# Fitting a helical minibinder to an SseB N-terminal domain

The chemical problem at this site is covering exposed methionines, prolines and aromatic rings without stranding the charged side chains and backbone groups among them. The target is an SseB protein N-terminal domain-containing protein from Microbacteriaceae, and the binder has 84 residues.

Target sequence: MSLIDPTPETVATLDALSDAARARPGDFAAMDALWRAVYALPHWSFIARGSEDAPSPFIGQLANGPMVLAFTTRQRAHGGALAAGLDEEAASRVLSVPLPGAVEWLAAFAQQGVAGVVFDMPEQGYMAPLQNLLPMQAHIASTPPA

Starting binder: MKPYSEMTPKEKKEFKLYGEYQMSKKTFKRLKRKMKAAYKKAAKEVRKELGKGASKKEFLKAYRKKLGETKEFHAIFKEYLENI

Folding the sequences together gives this model.
């Protein structure tokens, strides 16, 4: 079992939480449960761009603005890169960043005008505003589940 | 901005900490159906090209390459971009 990726059972749980949140728009408890599970992951994975010395995630231009594409597994990152039109060589370059550092690293891109992060596109596609990543981290750390 | 835990109930209601899903349930189901069809088509084509003798590793490598070349798969991703 990969030390980077969660178990298939954990991925199934995340998918179920995503389905529940999609079914109940505006339900704070559903979104809270989802994002607590996302922040509990050991790593977040990304499509690797930039140089080895200054790696950057793939940023897609979505209707709501530029978004970092993030993934719960390395396999989903590979698949997302293929879907975005990258060739196999580029798609095989996956960057996995351990938590909690992934949160701080990703949040810094807000200063470059990145609007948010979307996870597991195209399989799920749940998203958060990038400026909220640190407030979300603080909330999850300090407040027990509803 | 102040920490979320220090916000009043009114401030918390106005500050959408976790954001919200952008894509409707109906649109998501339609895109998932299209995605599933694209996966099946790519797998069928690769099995036809490789035949029954190919290893699982050979199949997976060819499948990933075929999927990345599939216009339908890219079209689904583009439609995702238009709905987020």
């Amino acid at each position: 079992m990969s030390l980077i990726d969660p178990t298939p059972e954990t991925v199934a749980t995340l998918d179920a939480l995503s389905d529940a949140a999609r079914a109940r728009p505006g339900d704070f408890a559903a979104m809270d449960a989802l994002w607590r599970a996302v922040y509990a992951l050991p790593h977040w994975s990304f499509i690797a761009r930039g140089s080895e010395d200054a790696p950057s995630p793939f940023i897609g231009q979505l209707a709501n603005g530029p978004m970092v594409l993030a993934f719960t597994t390395r396999q989903r990152a590979h698949g997302g890169a293929l879907a975005a039109g990258l060739d196999e060589e580029a798609a095989s370059r996956v960057l996995s960043v351990p938590l909690p550092g992934a949160v701080e690293w990703l949040a810094a891109f807000a200063q470059q005008g990145v609007a948010g992060v979307v996870f597991d596109m195209p399989e799920q596609g749940y998203m958060a505003p990038l400026q909220n990543l640190l407030p979300m981290q603080a909330h999850i750390a300090s407040t027990p589940p509803a | 901005m102040k920490p979320y835990s220090e916000m009043t109930p009114k401030e918390k209601k106005e500050f959408k900490l976790y954001g919200e899903y952008q894509m409707s349930k109906k649109t998501f189901k339609r895109l998932k159906r299209k995605m599933k069809a694209a996966y099946k088509k790519a797998a069928k084509e690769v099995r036809k090209e490789l035949g029954k003798g190919a290893s699982k590793k050979e199949f997976l490598k060819a499948y990933r390459k075929k999927l990345g070349e599939t216009k339908e798969f890219h079209a689904i991703f583009k439609e995702y971009l238009e709905n987020i």

Every structure and every verdict on binding here is computed rather than measured. Each mutant is made from, and compared with, the baseline, meaning the best design up to that point.

## The central loop and its flanking helices

The first mutant models K to N at position 32, which appears to impair binding. The binder's K32, in helix 2, only grazes target E123 and Q124, and the asparagine version has no reliable pose. Lysine's reach and positive charge may matter near that glutamate.

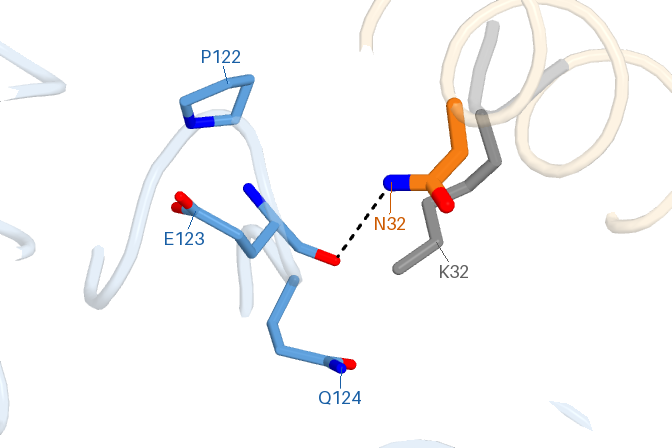
K to N at binder position 32, with the old side chain gray, the new one orange, and target P122, E123 and Q124 blue. Each close-up shows one of several predicted models, with close polar atoms joined by dashes; the text counts only contacts that most of the models share.

With E to L at position 20 and Y to K at position 21, the binder is expected to bind less tightly. In its central loop, E20 hardly meets target M127, whereas Y21 hydrogen-bonds to target S18 and R22 and rests against A21, R22 and Y126. Losing that network could hurt, but the mutant cannot be placed with confidence, and neither substitution is isolated.

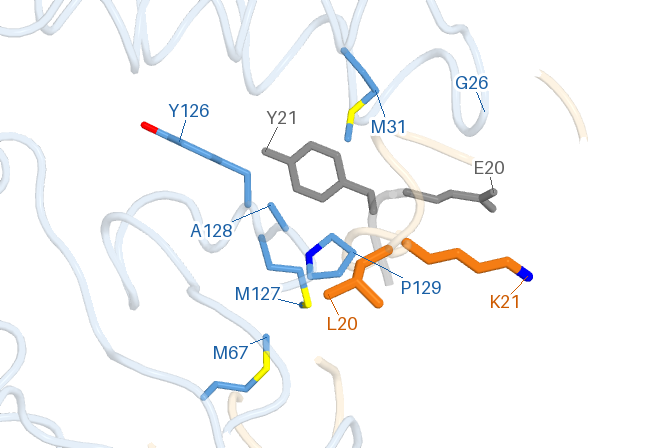
E to L at position 20 and Y to K at position 21, near target M31, Y126 and M127.

With Y to G at position 39 and I to V at position 84, the modeled complex seems more loosely bound. Binder Y39 skims target P122 and E123, while the terminal I84 lies against target L62, M121 and M127. No dependable pose emerges. Glycine may destabilize helix 2, though the shorter valine could also contribute.

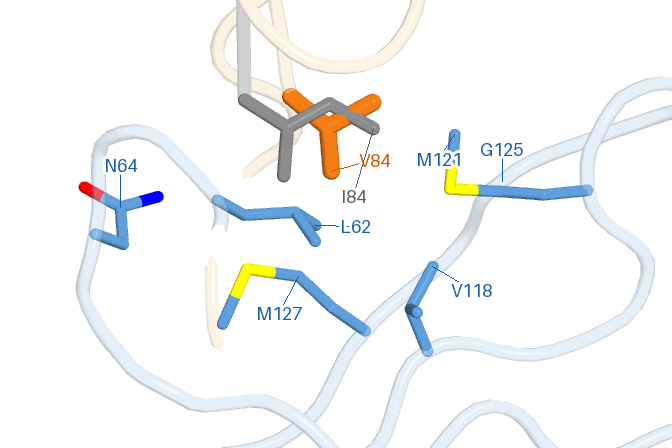
I to V at position 84, among target L62, M121 and M127.

Provided Y to K at position 21 and K to V at position 25 are both present, the binder's hold is predicted to tighten, and this becomes the baseline. Binder K21 gives up the tyrosine's hydrogen bonds and only brushes target M127. In helix 2, however, V25 settles against target R22 and A23, where K25 made scant contact. Binder Q22 also exchanges its bond to target N64 and packing with M127 for contact with M31.

Since K21 also appears in a losing pair, valine is the likelier source of the gain, perhaps because it removes a positive charge beside the target's arginine. That remains an inference.

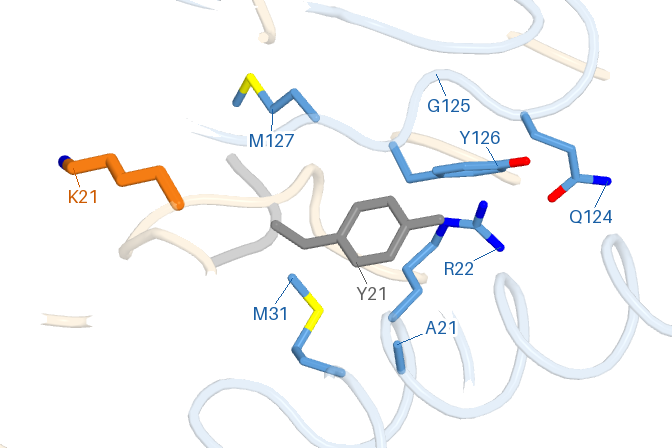
Y to K at position 21, with target R22, Y126 and M127.

The form with K to E at position 21 and F to L at position 77 is predicted to perform far worse than the baseline. Binder K21 has little contact to lose, but F77, in helix 4, covers target L69, A83, A84, M121 and P122. Leucine may underfill that nonpolar patch, although the charge reversal could matter too, and there is no trustworthy pose to inspect.

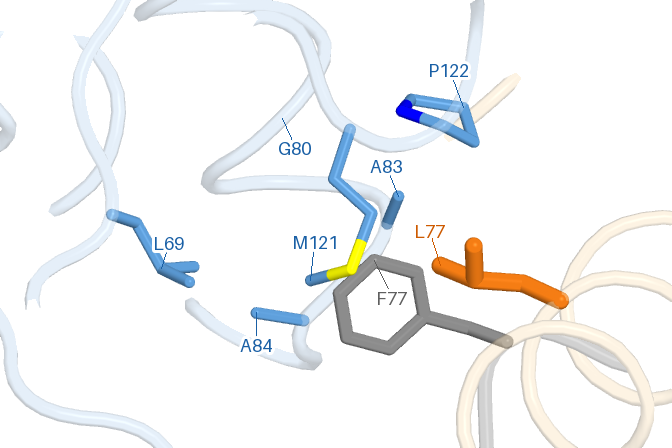
F to L at position 77, facing target L69, A83, A84, M121 and P122.

Against the baseline, the mutant with Q to T at position 22 and Y to S at position 39 loses on predicted affinity. Binder Q22 touches target M31 and hydrogen-bonds to the M127 backbone, while Y39 just reaches target P122. Neither replacement keeps a stable contact, and the pose shifts. The shorter side chains probably cannot span the gap.

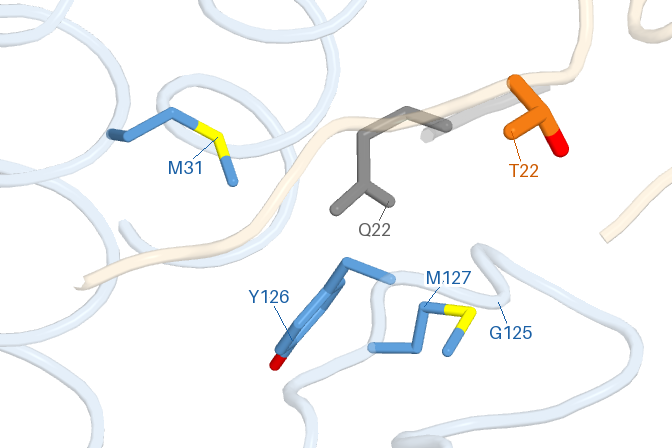
Q to T at position 22, near target M31, Y126 and M127.

## Contacts with the target's helices

Modeling S to T at position 24 with R to P at position 64 appears to leave binding unaffected, so the baseline stays. Either residue at binder position 24 merely grazes target R22. In helix 3, R64 leans on target H78, whereas P64 only skims L82. Proline usually disturbs helices, and the contacts do not explain its tolerance here.

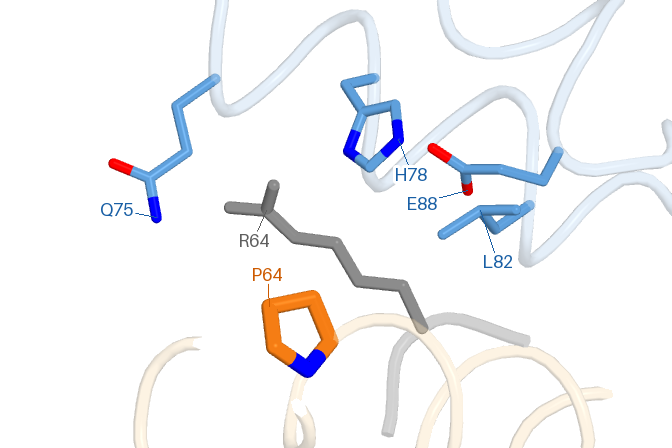
R to P at position 64, beside target H78, L82 and E88.

With V to Y at position 25, the binder is expected to bind less tightly. Its V25 fits against target R22 and A23, while the tyrosine version finds no convincing placement. Taken with the earlier lysine, this suggests the spot suits a compact nonpolar side chain.

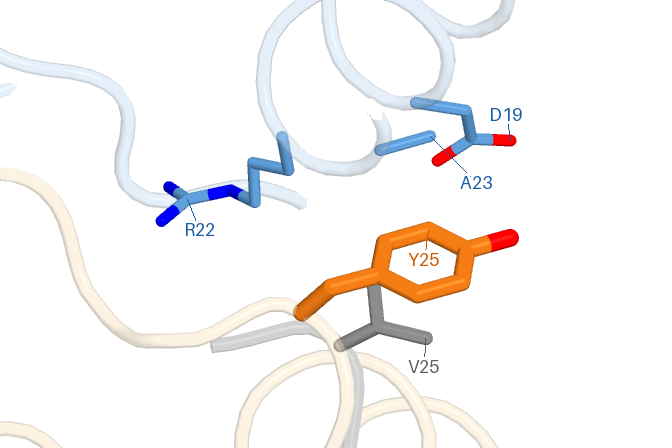
V to Y at position 25, beside target D19, R22 and A23.

With L to F at position 17 and E to D at position 82, the computed complex seems far more loosely bound. Binder L17, in helix 1, nestles among target F28, P135, M136 and H139, with its backbone bonded to N132. Binder E82 scarcely reaches target A63. The mutant's pose is uncertain, but crowding by the rigid ring is a more plausible cause than shortening a peripheral acid.

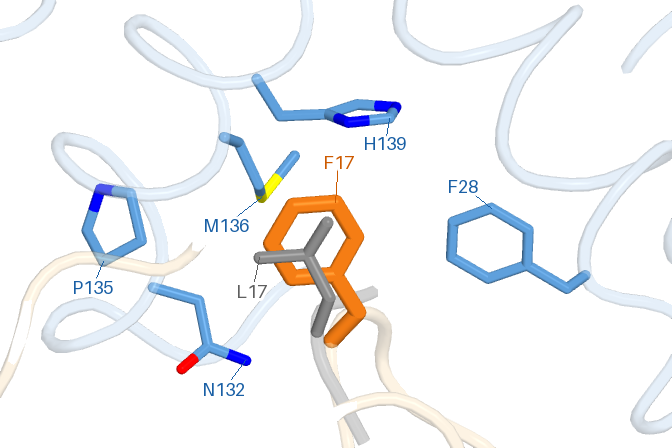
L to F at position 17, among target F28, P135, M136 and H139.

## The C-terminal end and the aromatic contacts

With I to Q at position 84, the binder's grip is predicted to stay about the same, and the baseline keeps isoleucine. Binder I84 contacts target L62, M121, G125 and M127, while glutamine makes no lasting contact. This terminal packing seems dispensable, which casts more suspicion on glycine 39 in the earlier pair.

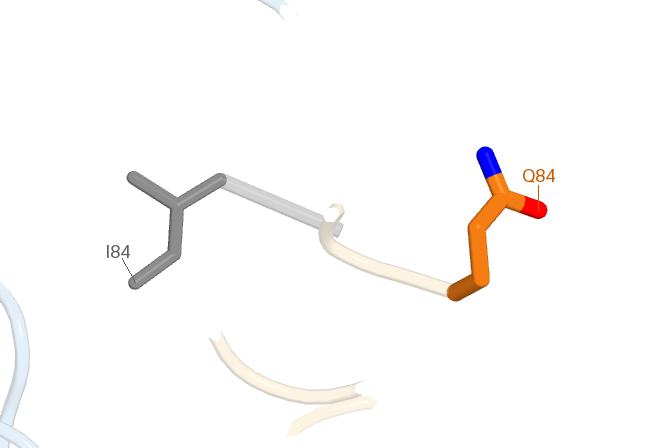
I to Q at position 84, with the old binder laid onto the new pose and no target residue close enough to draw.

The form with Y to M at position 80 performs better than the baseline in the prediction, and replaces it. In helix 4, binder Y80 rests on target P122 and hydrogen-bonds to its backbone. M80 loses that bond but contacts both target M121 and P122, and binder Q22 picks up target Y126. A flexible nonpolar chain probably follows this surface better than a flat ring.

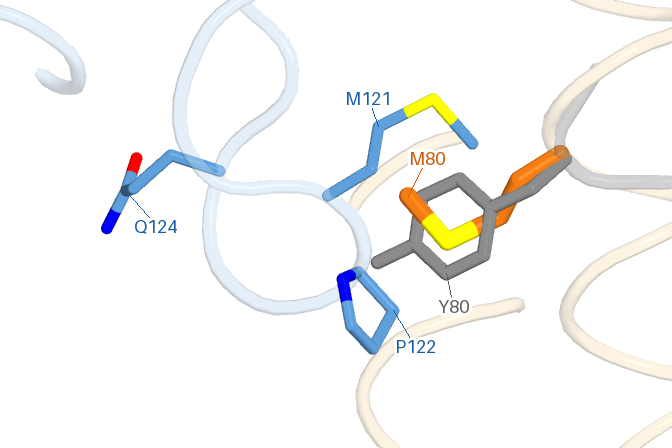
Y to M at position 80, against target M121 and P122.

The mutant with Y to F at both positions 4 and 18 loses heavily on predicted affinity. Binder Y4, in the N-terminal loop, touches target H139. Binder Y18, in helix 1, sits among target F28, M31, W35 and M136 and hydrogen-bonds to D32. Only two hydroxyls disappear, yet no reliable pose remains. Leaving the target's aspartate without its partner is the likely cost, though position 18 is not tested alone.

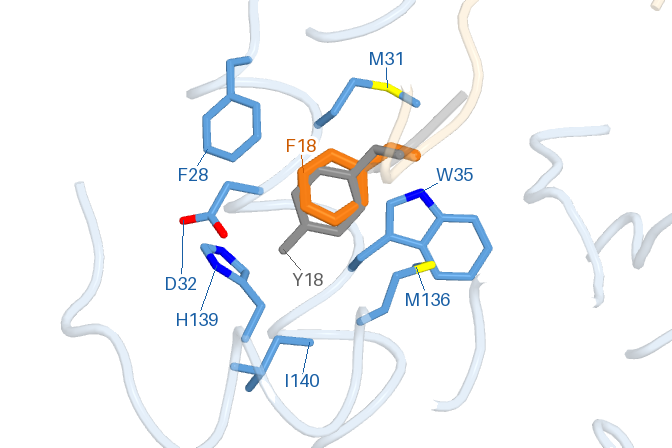
Y to F at position 18, surrounded by target F28, M31, D32, W35 and M136.

Next come H to W at position 74 and F to V at position 77, which appear to impair modeled binding severely. Binder H74, in helix 4, bonds to the backbone of target L82 and touches A83 and G85, beside the patch under binder F77. The mutant cannot be confidently placed. Tryptophan may be too bulky, and valine too small to replace the phenyl ring.

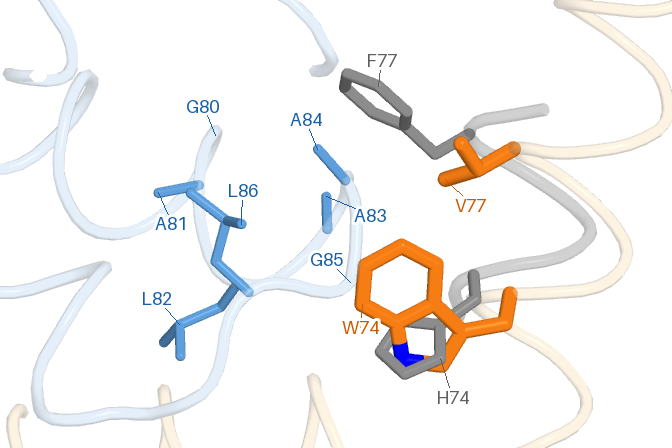
H to W at position 74 and F to V at position 77, laid onto the earlier design's pose near target L82, A83, A84 and G85.

## Along the edges of the nonpolar patches

With S to E at position 24 and M to L at position 35, the binder is expected to bind more tightly, and both enter the baseline. Binder E24, like serine, only brushes target R22. In helix 2, L35 keeps methionine's contact with target P122 and adds E123, which also gains a hydrogen bond from binder Y39. Binder F15 and F28 lose contact with target P135 and E123, respectively. Better seating of the helix or attraction to the arginine could explain the gain.

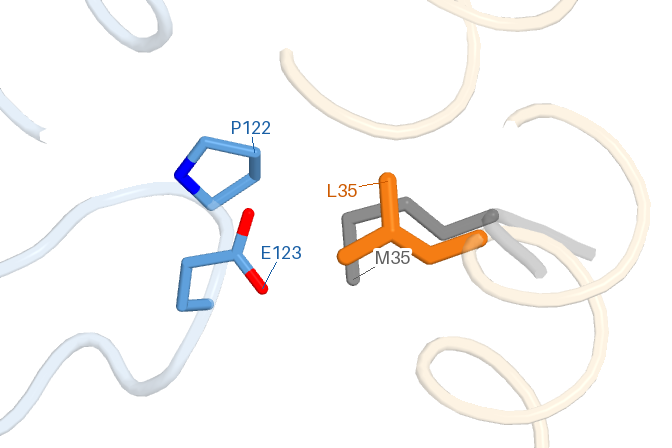
M to L at position 35, beside target P122 and E123.

With E to L at position 20, E to S at position 24 and F to I at position 73, the modeled complex seems more tightly bound, and all three carry forward. Binder E20 has no stable contact, whereas L20 reaches target M31, L34, W35 and Y126. Position 24 remains marginal, and I73, in helix 4, keeps target A83 but loses L82. Elsewhere, binder Q22 gains a bond to the target's R22 backbone, while binder Y39 loses its bond to E123.

Burying leucine is the most plausible benefit. The same substitution appears in an earlier losing pair, so its value probably depends on the surrounding residues.

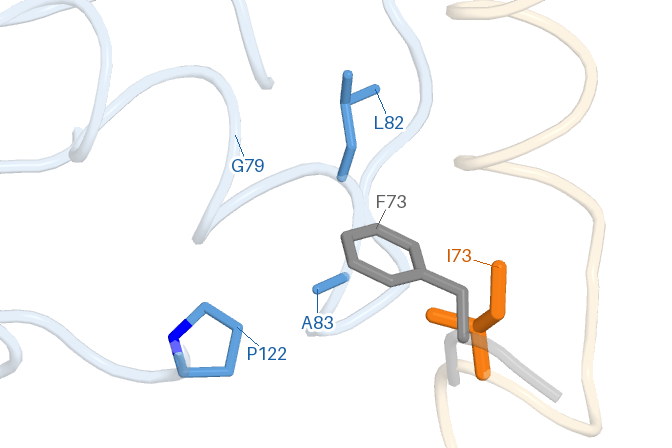
F to I at position 73, near target L82 and A83.

Given F to V at position 15, R to W at position 64 and H to L at position 74, the binder's hold is predicted to loosen. In helix 1, F15 lies against target G26 and M31, while valine just skims G26 and F28. Binder W64 retains arginine's partners, target H78, L82 and E88. Binder L74 keeps target A84 but loses A83 and G85. Reduced coverage may outweigh a new contact between binder Y18 and target H139.

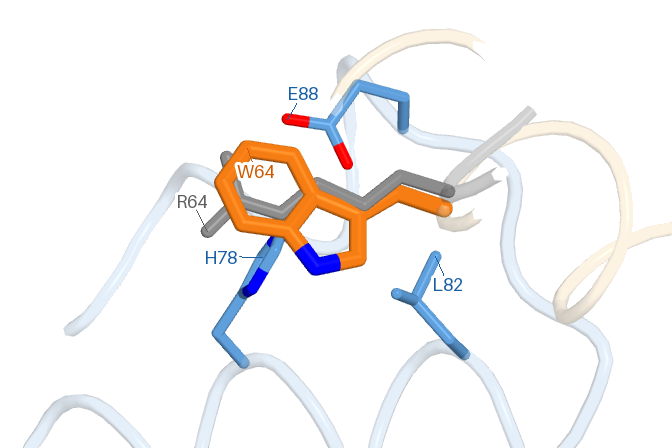
R to W at position 64, against target H78, L82 and E88.

## The whole interface

The best design, predicted to bind far better than the start, carries L20, K21, V25, L35, I73 and M80, with position 24 back at serine.

Final binder: MKPYSEMTPKEKKEFKLYGLKQMSVKTFKRLKRKLKAAYKKAAKEVRKELGKGASKKEFLKAYRKKLGETKEIHAIFKEMLENI

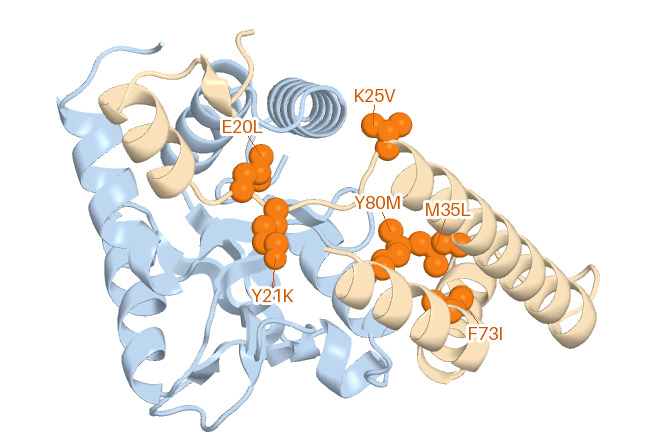
The final complex, with the target pale blue, the binder pale orange and side chains that differ from the start as orange spheres.

The predictions favor two largely nonpolar anchors. In one, binder L17, Y18 and L20 cover the target's surface around M31, W35 and M136, with the tyrosine hydroxyl meeting target D32. In the other, the binder's aromatic F77, flexible M80 and aliphatic L35 gather around target P122. Between them, the binder does best with a compact V25 and the long polar side chains of Q22 and K32. Binder positions 24, 64 and 84 seem more forgiving.

The predictions argue against a large ring at binder position 25 or asparagine at 32. With less certainty, because the substitutions come in groups, they also discourage enlarging L17, removing the Y18 hydroxyl, replacing H74, or shrinking F15, Q22, Y39 or F77.